Substitutions in an antibody Fv against the putative protease YoaZ

Target, putative protease YoaZ from Dietzia (possibly one domain of it): MRDIIIYATDTMADWEFAYLTTEVTRAERARPGRFCVRFAGADTGSIRTLGGLPLTPDLGLDEIDAASTAAFVLPGGDTYSEGHLDALSTVDRLIAEDVPIGAICGATFALARHGLLDSIAHTSNAPSFLLESGYDGGRHYRHVDAITDGGITTATGLRPIAFTAEILRAAGIFPDAYIDAWLELNSSASEKGFNAYMEQAQSFAQSAQ

Starting Fv, heavy (HC) and light (LC) variable domains: VH: EVKLLESGPGLVQPSQTLSLTCTVSGFSLTKHTISWVRQPPGKGLEWIAAIWEDGETYYNSALKSRLSINRDTSKSQVFLKMNSLQTEDTAIYFCTREVPVLGKTYWGPGTMVTVSS VL: DIQMTQSPPSLSASLGDKVTITCQASQDVDKDVAWYQQKPGKAPRQLIRYAKRLELGTPSRFSGSGSGRDFSFSISNVASEDIASYYCLQDYHGLTFGAGTKLEIK

Residues are numbered sequentially along each chain, and those without an HC or LC label belong to the target. The site includes a helical stretch carrying Asp92, Ile95, Ala96 and Glu97, followed by loop residue Asp98. Beside it lie Arg113, His114, Asp118, Ser119 and Ile120, then Gly134, Asp136 and Arg139. HC initially covers Asp92 to Asp98 and Ile120, while LC reaches Ser89, Arg113 to Asp118, Asp136 and Arg139.

All structures and binding effects here come from computation, and none is measured. Each mutant is compared with the parent, the best design up to that point.

1. HC F27K, R97I and L102R with LC K31N give a far poorer predicted binder. No reliable pose emerges. In the parent, HC Arg97 (CDR-H3) bonds to the Ala96 backbone and pairs with Asp98, HC Leu102 rests on Asp92, Ile95 and Ala96, and LC Lys31 pairs with Asp136. The mutant gives up two bridging charges and puts a new charge on a partly nonpolar patch, any of which could matter.

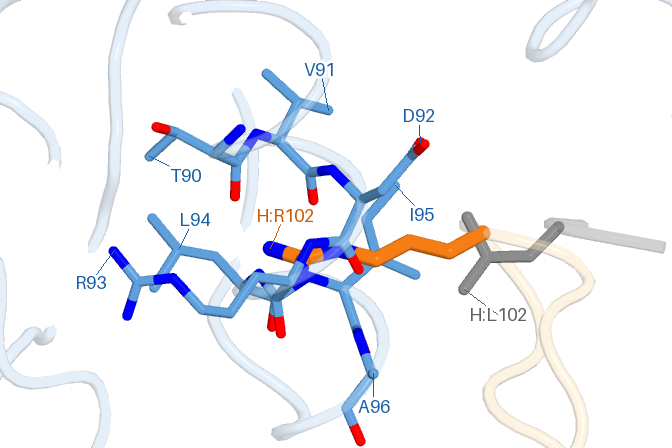
HC L102R laid onto the parent pose near Asp92, Ile95 and Ala96, with the old side chain gray, the new one orange and target residues blue. Dashes in these pictures mark polar contacts in a single prediction; the text counts only contacts that most of the models share.

2. LC L56Y, in CDR-L2, leaves predicted affinity about where it was. Leucine lies against Ser89 and His114, whereas tyrosine finds no lasting partner, and the salt bridge from LC Lys52 to Asp136 also disappears. These contacts seem to count for little here. The parent stays.

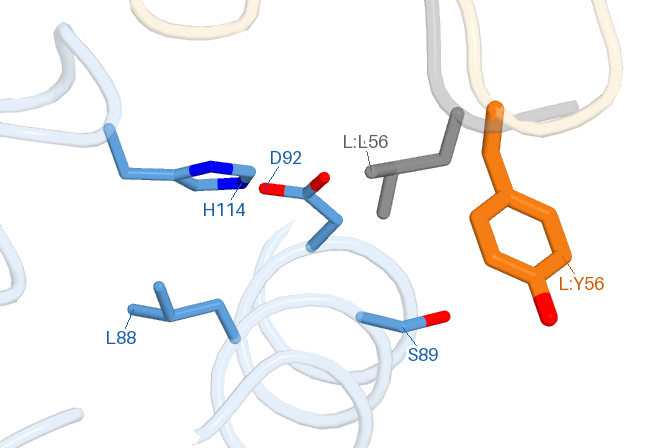
LC L56Y with Ser89 and His114.

3. With LC K52R, also in CDR-L2, predicted affinity rises. Arginine keeps the salt bridge to Asp136 and adds a hydrogen bond to the Gly134 backbone. Its broad guanidinium group offers more hydrogen bond donors than lysine, which probably lets it serve both partners. This mutant becomes the parent.

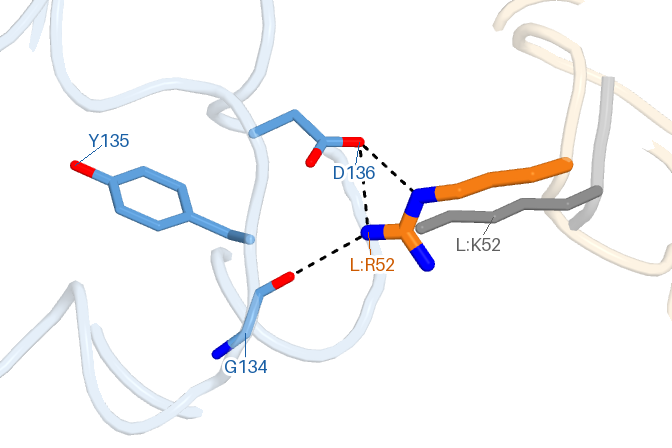
LC K52R beside Gly134, Tyr135 and Asp136.

4. LC K31R, in CDR-L1, makes no real difference to computed binding. In this parent the lysine only leans on Asp136. Arginine adds a salt bridge there but also approaches Arg139, so attraction and repulsion may cancel. It is not kept.

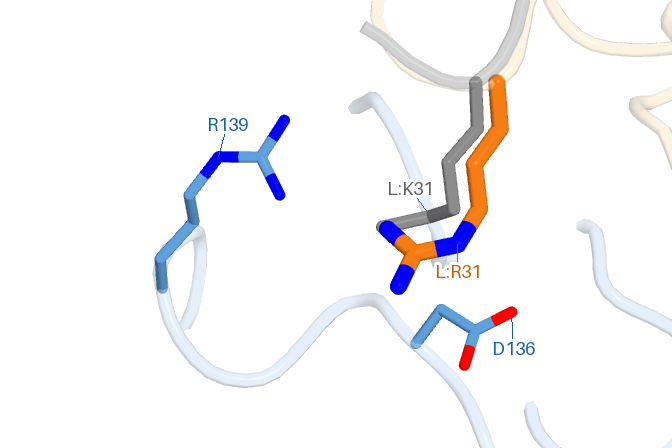
LC K31R with Asp136 and Arg139.

5. HC F27V, S28V and V101W together with LC R53L are expected to hurt badly. The complex cannot be placed with confidence. LC Arg53 of CDR-L2 normally bonds to the Arg113 backbone, covers Gly115 and pairs with Asp118, and leucine can make neither polar interaction. Tryptophan may also be too large where HC Val101 meets Ile120, but the effects cannot be separated.

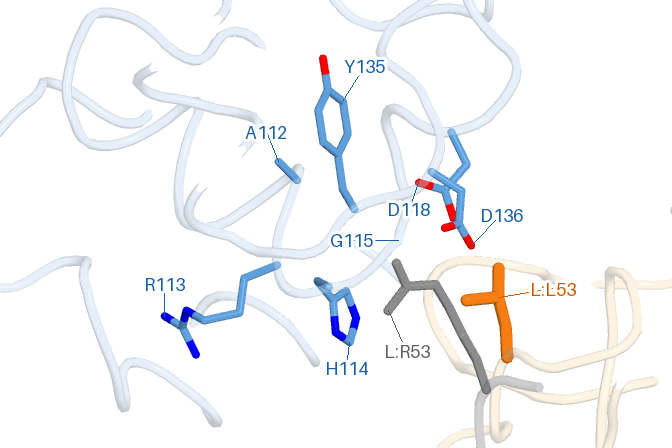
LC R53L laid onto the parent pose near Arg113, Gly115 and Asp118.

6. Combining HC V101Y with LC R49S, Y50M and L56Y sends computed binding sharply down. The pose is uncertain. A ring again replaces the compact valine next to Ile120, and serine is probably too short to copy the bond from framework LC Arg49 to the His114 backbone. LC Tyr50 only grazes the target in the parent.

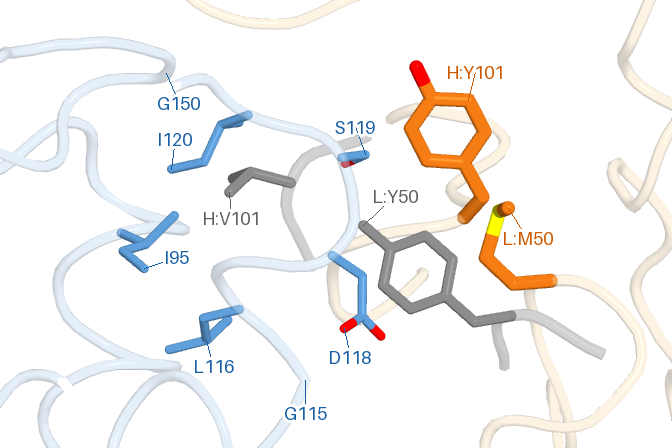
HC V101Y and LC Y50M laid onto the parent pose near Asp118, Ser119 and Ile120.

7. The mutant carrying HC Y106H and LC L56Y is far inferior by the score. It has no dependable pose. Since LC L56Y alone is neutral in an earlier parent, suspicion falls on CDR-H3, where HC Tyr106 lies against Ala96. The smaller, more polar histidine may cover that methyl group poorly.

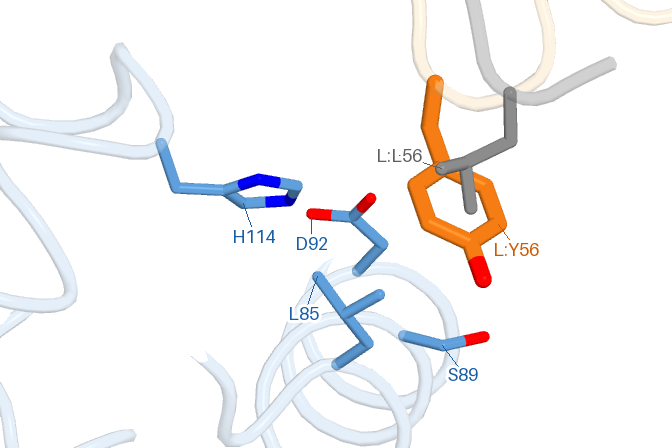
LC L56Y laid onto the parent pose near Ser89 and His114.

8. Predicted affinity falls with HC G26E in CDR-H1. Glycine only brushes Ala96 and Glu97, while glutamate presses against Glu97 and brings two negative charges together. Repulsion is the likely cost, although losing glycine's flexibility could contribute.

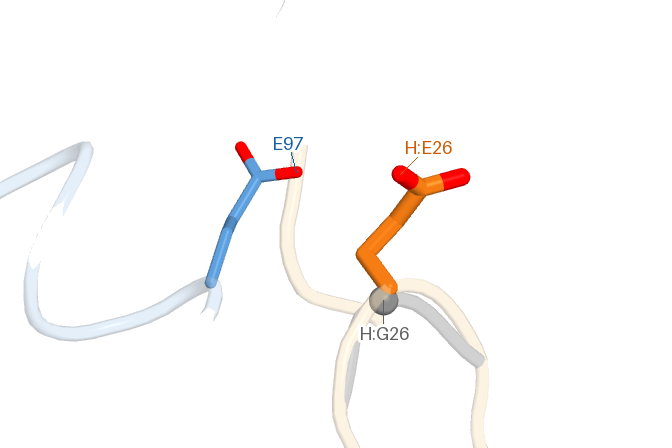
HC G26E next to Glu97.

9. HC V99I plus P100S, both in CDR-H3, make a much poorer predicted binder. No convincing pose is found. The original residues hardly reach Ile95 and Ser119, respectively, so direct contacts do not explain the loss. They may instead shape the loop that presents HC Val101 and Leu102.

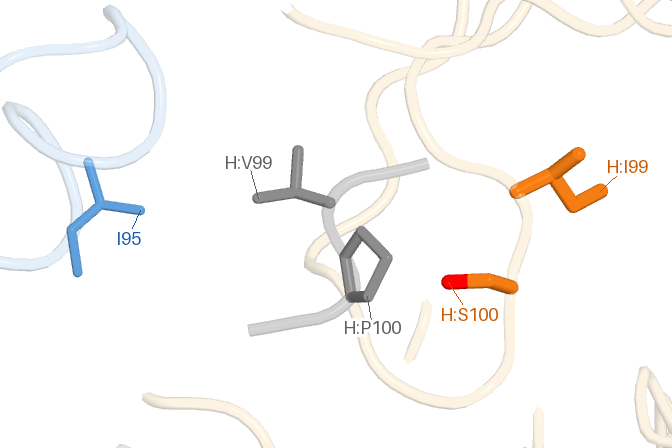
HC P100S and V99I laid onto the parent pose near Ile95.

10. LC K31S and R49S are expected to hurt. Neither short serine holds on to the target, so the contact with Asp136 and the bond to the His114 backbone go. LC Arg52 also loses Gly134, and LC Arg53 trades the backbone of Arg113 for that of Gly115. A new contact between HC Lys31 and Asp98 apparently does not compensate.

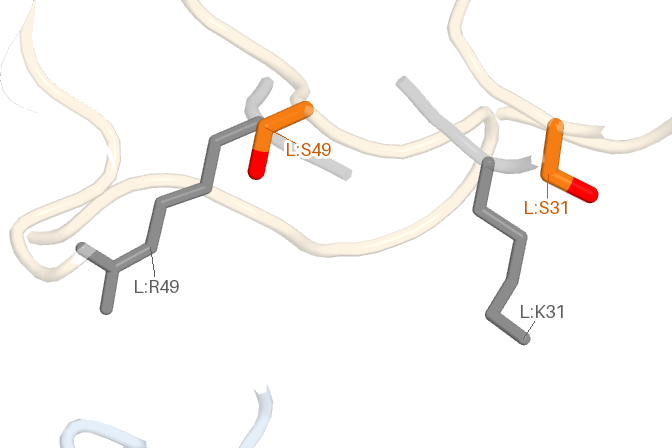
LC R49S and K31S, with the parent laid onto the new pose and no target residue near enough to draw.

11. HC S28I, E53D and K104R with LC K31R yield a better predicted binder. HC Ile28 in CDR-H1 keeps its backbone bond to Asp98 and now packs against that residue too. HC Arg104 in CDR-H3 lies along Asp92 and forms a salt bridge, where lysine had no stable contact. LC Arg31 pairs with Asp136, and LC Tyr50 gains a hydrogen bond to Ser119. HC position 53 stays out of contact. The gain cannot be assigned to one substitution, and all four pass into the new parent.

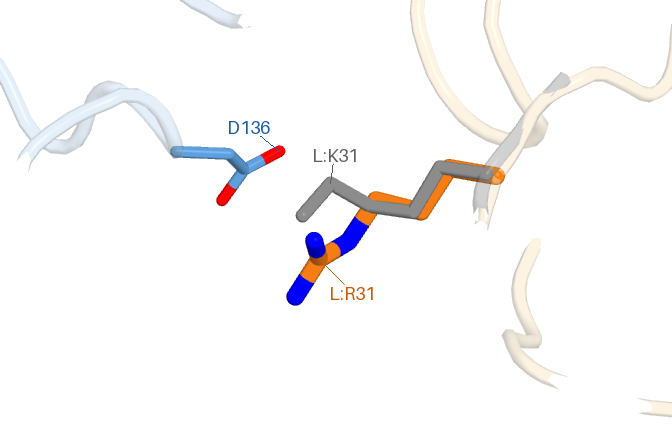
LC K31R with Asp136.

12. With HC K31R, V99Y, V101L and Y106V, predicted affinity falls steeply. The pose becomes unreliable. Three substitutions reshape CDR-H3, adding bulk near Ile95 and Ile120 and removing the ring over Ala96, which plausibly spoils the fit. HC Lys31 in CDR-H1 is only marginally in touch with Asp98.

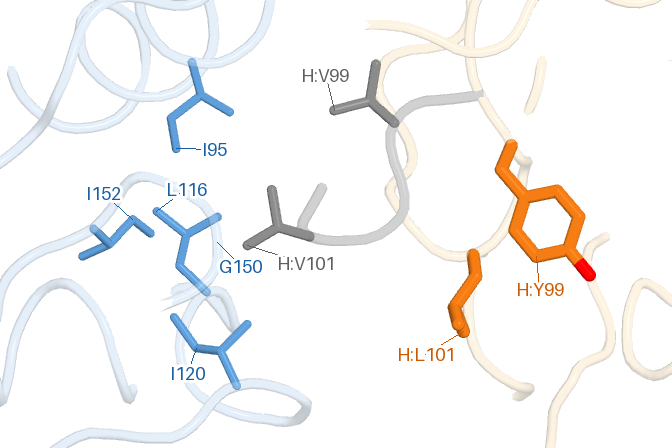
HC V101L and V99Y laid onto the parent pose near Ile95 and Ile120.

13. HC I28M paired with LC R52P is inferior by the score. Methionine retains the backbone bond to Asp98 but not the packing. Proline, with neither charge nor donors, loses both Gly134 and Asp136. That fits the benefit of arginine in mutant 3, though either substitution may contribute.

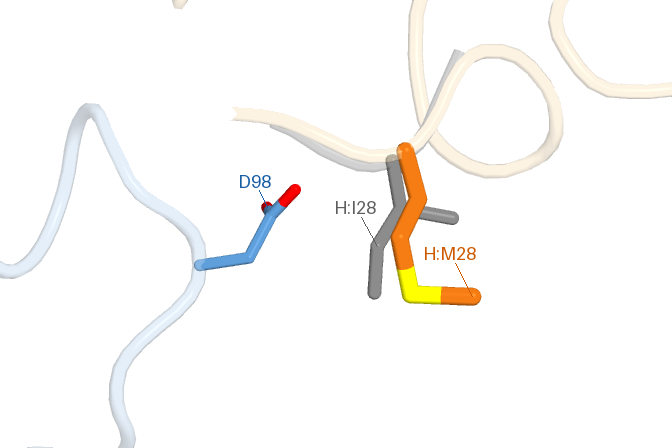
HC I28M beside Asp98.

14. HC W52D in CDR-H2 and LC D91T in CDR-L3 send computed binding up. Neither position makes a steady target contact before or after, so the contacts leave the gain unexplained. Both are carried forward into the new parent.

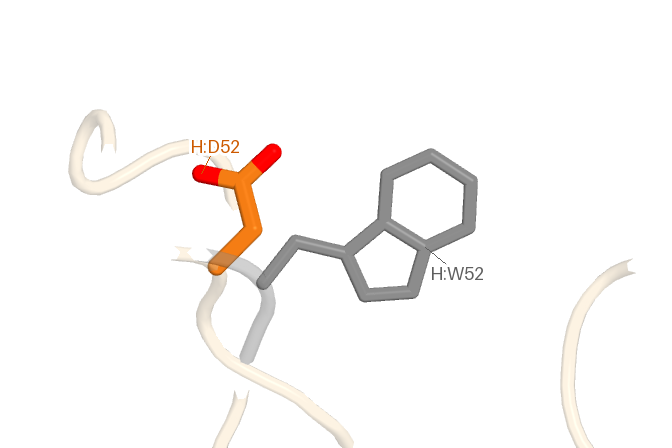
HC W52D, with no target residue near enough to draw.

15. HC I28K and LC R31Y produce a poorer predicted binder. Lysine keeps only the backbone bond to Asp98, without forming a salt bridge. Tyrosine still touches Asp136 and removes the like charge near Arg139, but gives up the ion pair. Added packing of HC Arg97 on Ala96 seems not to offset these losses.

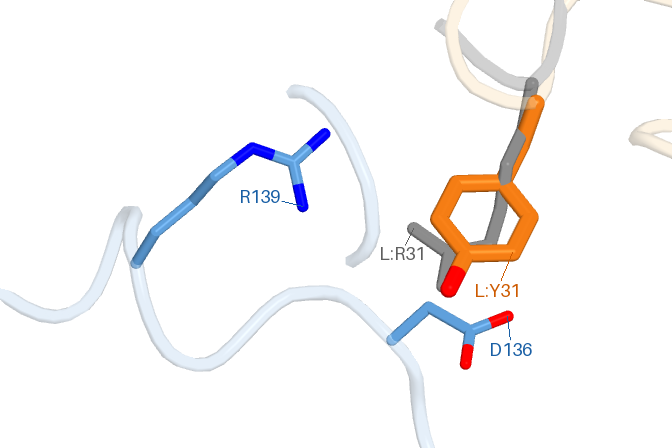
LC R31Y with Asp136 and Arg139.

16. Computed binding goes far down with HC G26Y, R97K and R104G plus LC R31E. No trustworthy pose remains. Glycine cannot bridge to Asp92, glutamate would face Asp136 with a like charge, and lysine may not reproduce the bond from HC Arg97 to the Ala96 backbone. Tyrosine also adds bulk near Glu97. The individual shares are unknown.

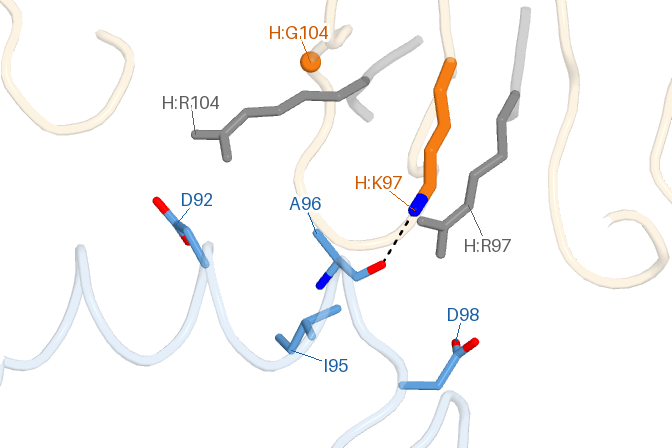
HC R97K and R104G laid onto the parent pose near Asp92, Ala96 and Asp98.

17. HC R104Y is expected to hurt. Tyrosine preserves neither the packing on Asp92 nor the salt bridge. With the original lysine also failing to engage, this single substitution suggests that the position benefits from arginine's reach and charge together. The parent stays.

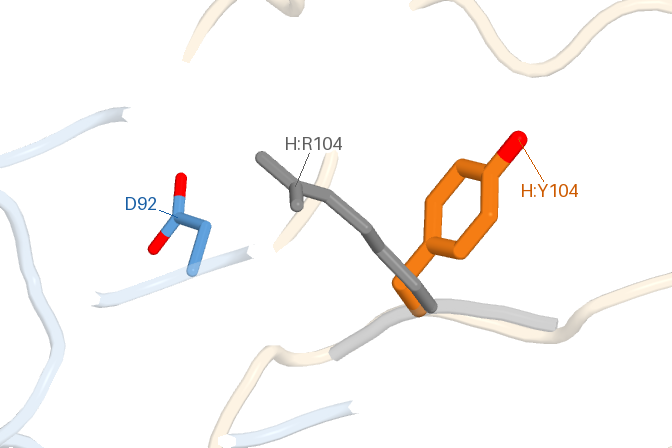
HC R104Y near Asp92.

The best design is mutant 14, a far better predicted binder than the start, with a confidently modelled interface. It carries HC S28I, W52D, E53D and K104R, and LC K31R, K52R and D91T.

Final sequence: VH: EVKLLESGPGLVQPSQTLSLTCTVSGFILTKHTISWVRQPPGKGLEWIAAIDDDGETYYNSALKSRLSINRDTSKSQVFLKMNSLQTEDTAIYFCTREVPVLGRTYWGPGTMVTVSS VL: DIQMTQSPPSLSASLGDKVTITCQASQDVDRDVAWYQQKPGKAPRQLIRYARRLELGTPSRFSGSGSGRDFSFSISNVASEDIASYYCLQTYHGLTFGAGTKLEIK

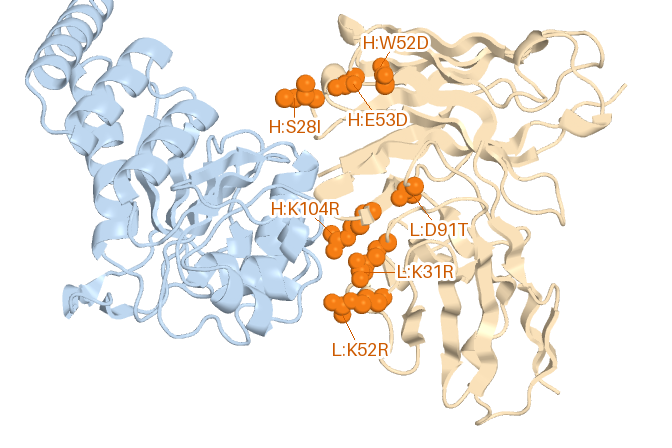
The final complex, target pale blue and binder pale orange, with side chains that differ from the start as orange spheres.

The predictions favor a binder that meets this target's aspartates and exposed backbone with arginines. The clearest cases are LC Arg52 at Gly134 and Asp136, and HC Arg104 at Asp92. They also favor keeping LC Arg53 at Arg113 and Asp118, LC Arg49 at His114 and HC Arg97 at Ala96, though these are changed only in combinations. LC Arg31 pairs with Asp136 but is neutral alone, perhaps because of Arg139, which LC Asp30 engages.

Around Ile95, Ala96 and Ile120, the models prefer the existing hydrophobic and aromatic set of HC Val101, Leu102 and Tyr106, with HC Val99 and Pro100 intact. HC Ile28 and His32 cover Asp98, again without a separate test. The predictions argue against an acid beside Glu97, against removing the charges that meet the aspartates and, more tentatively, against a larger side chain at HC position 101.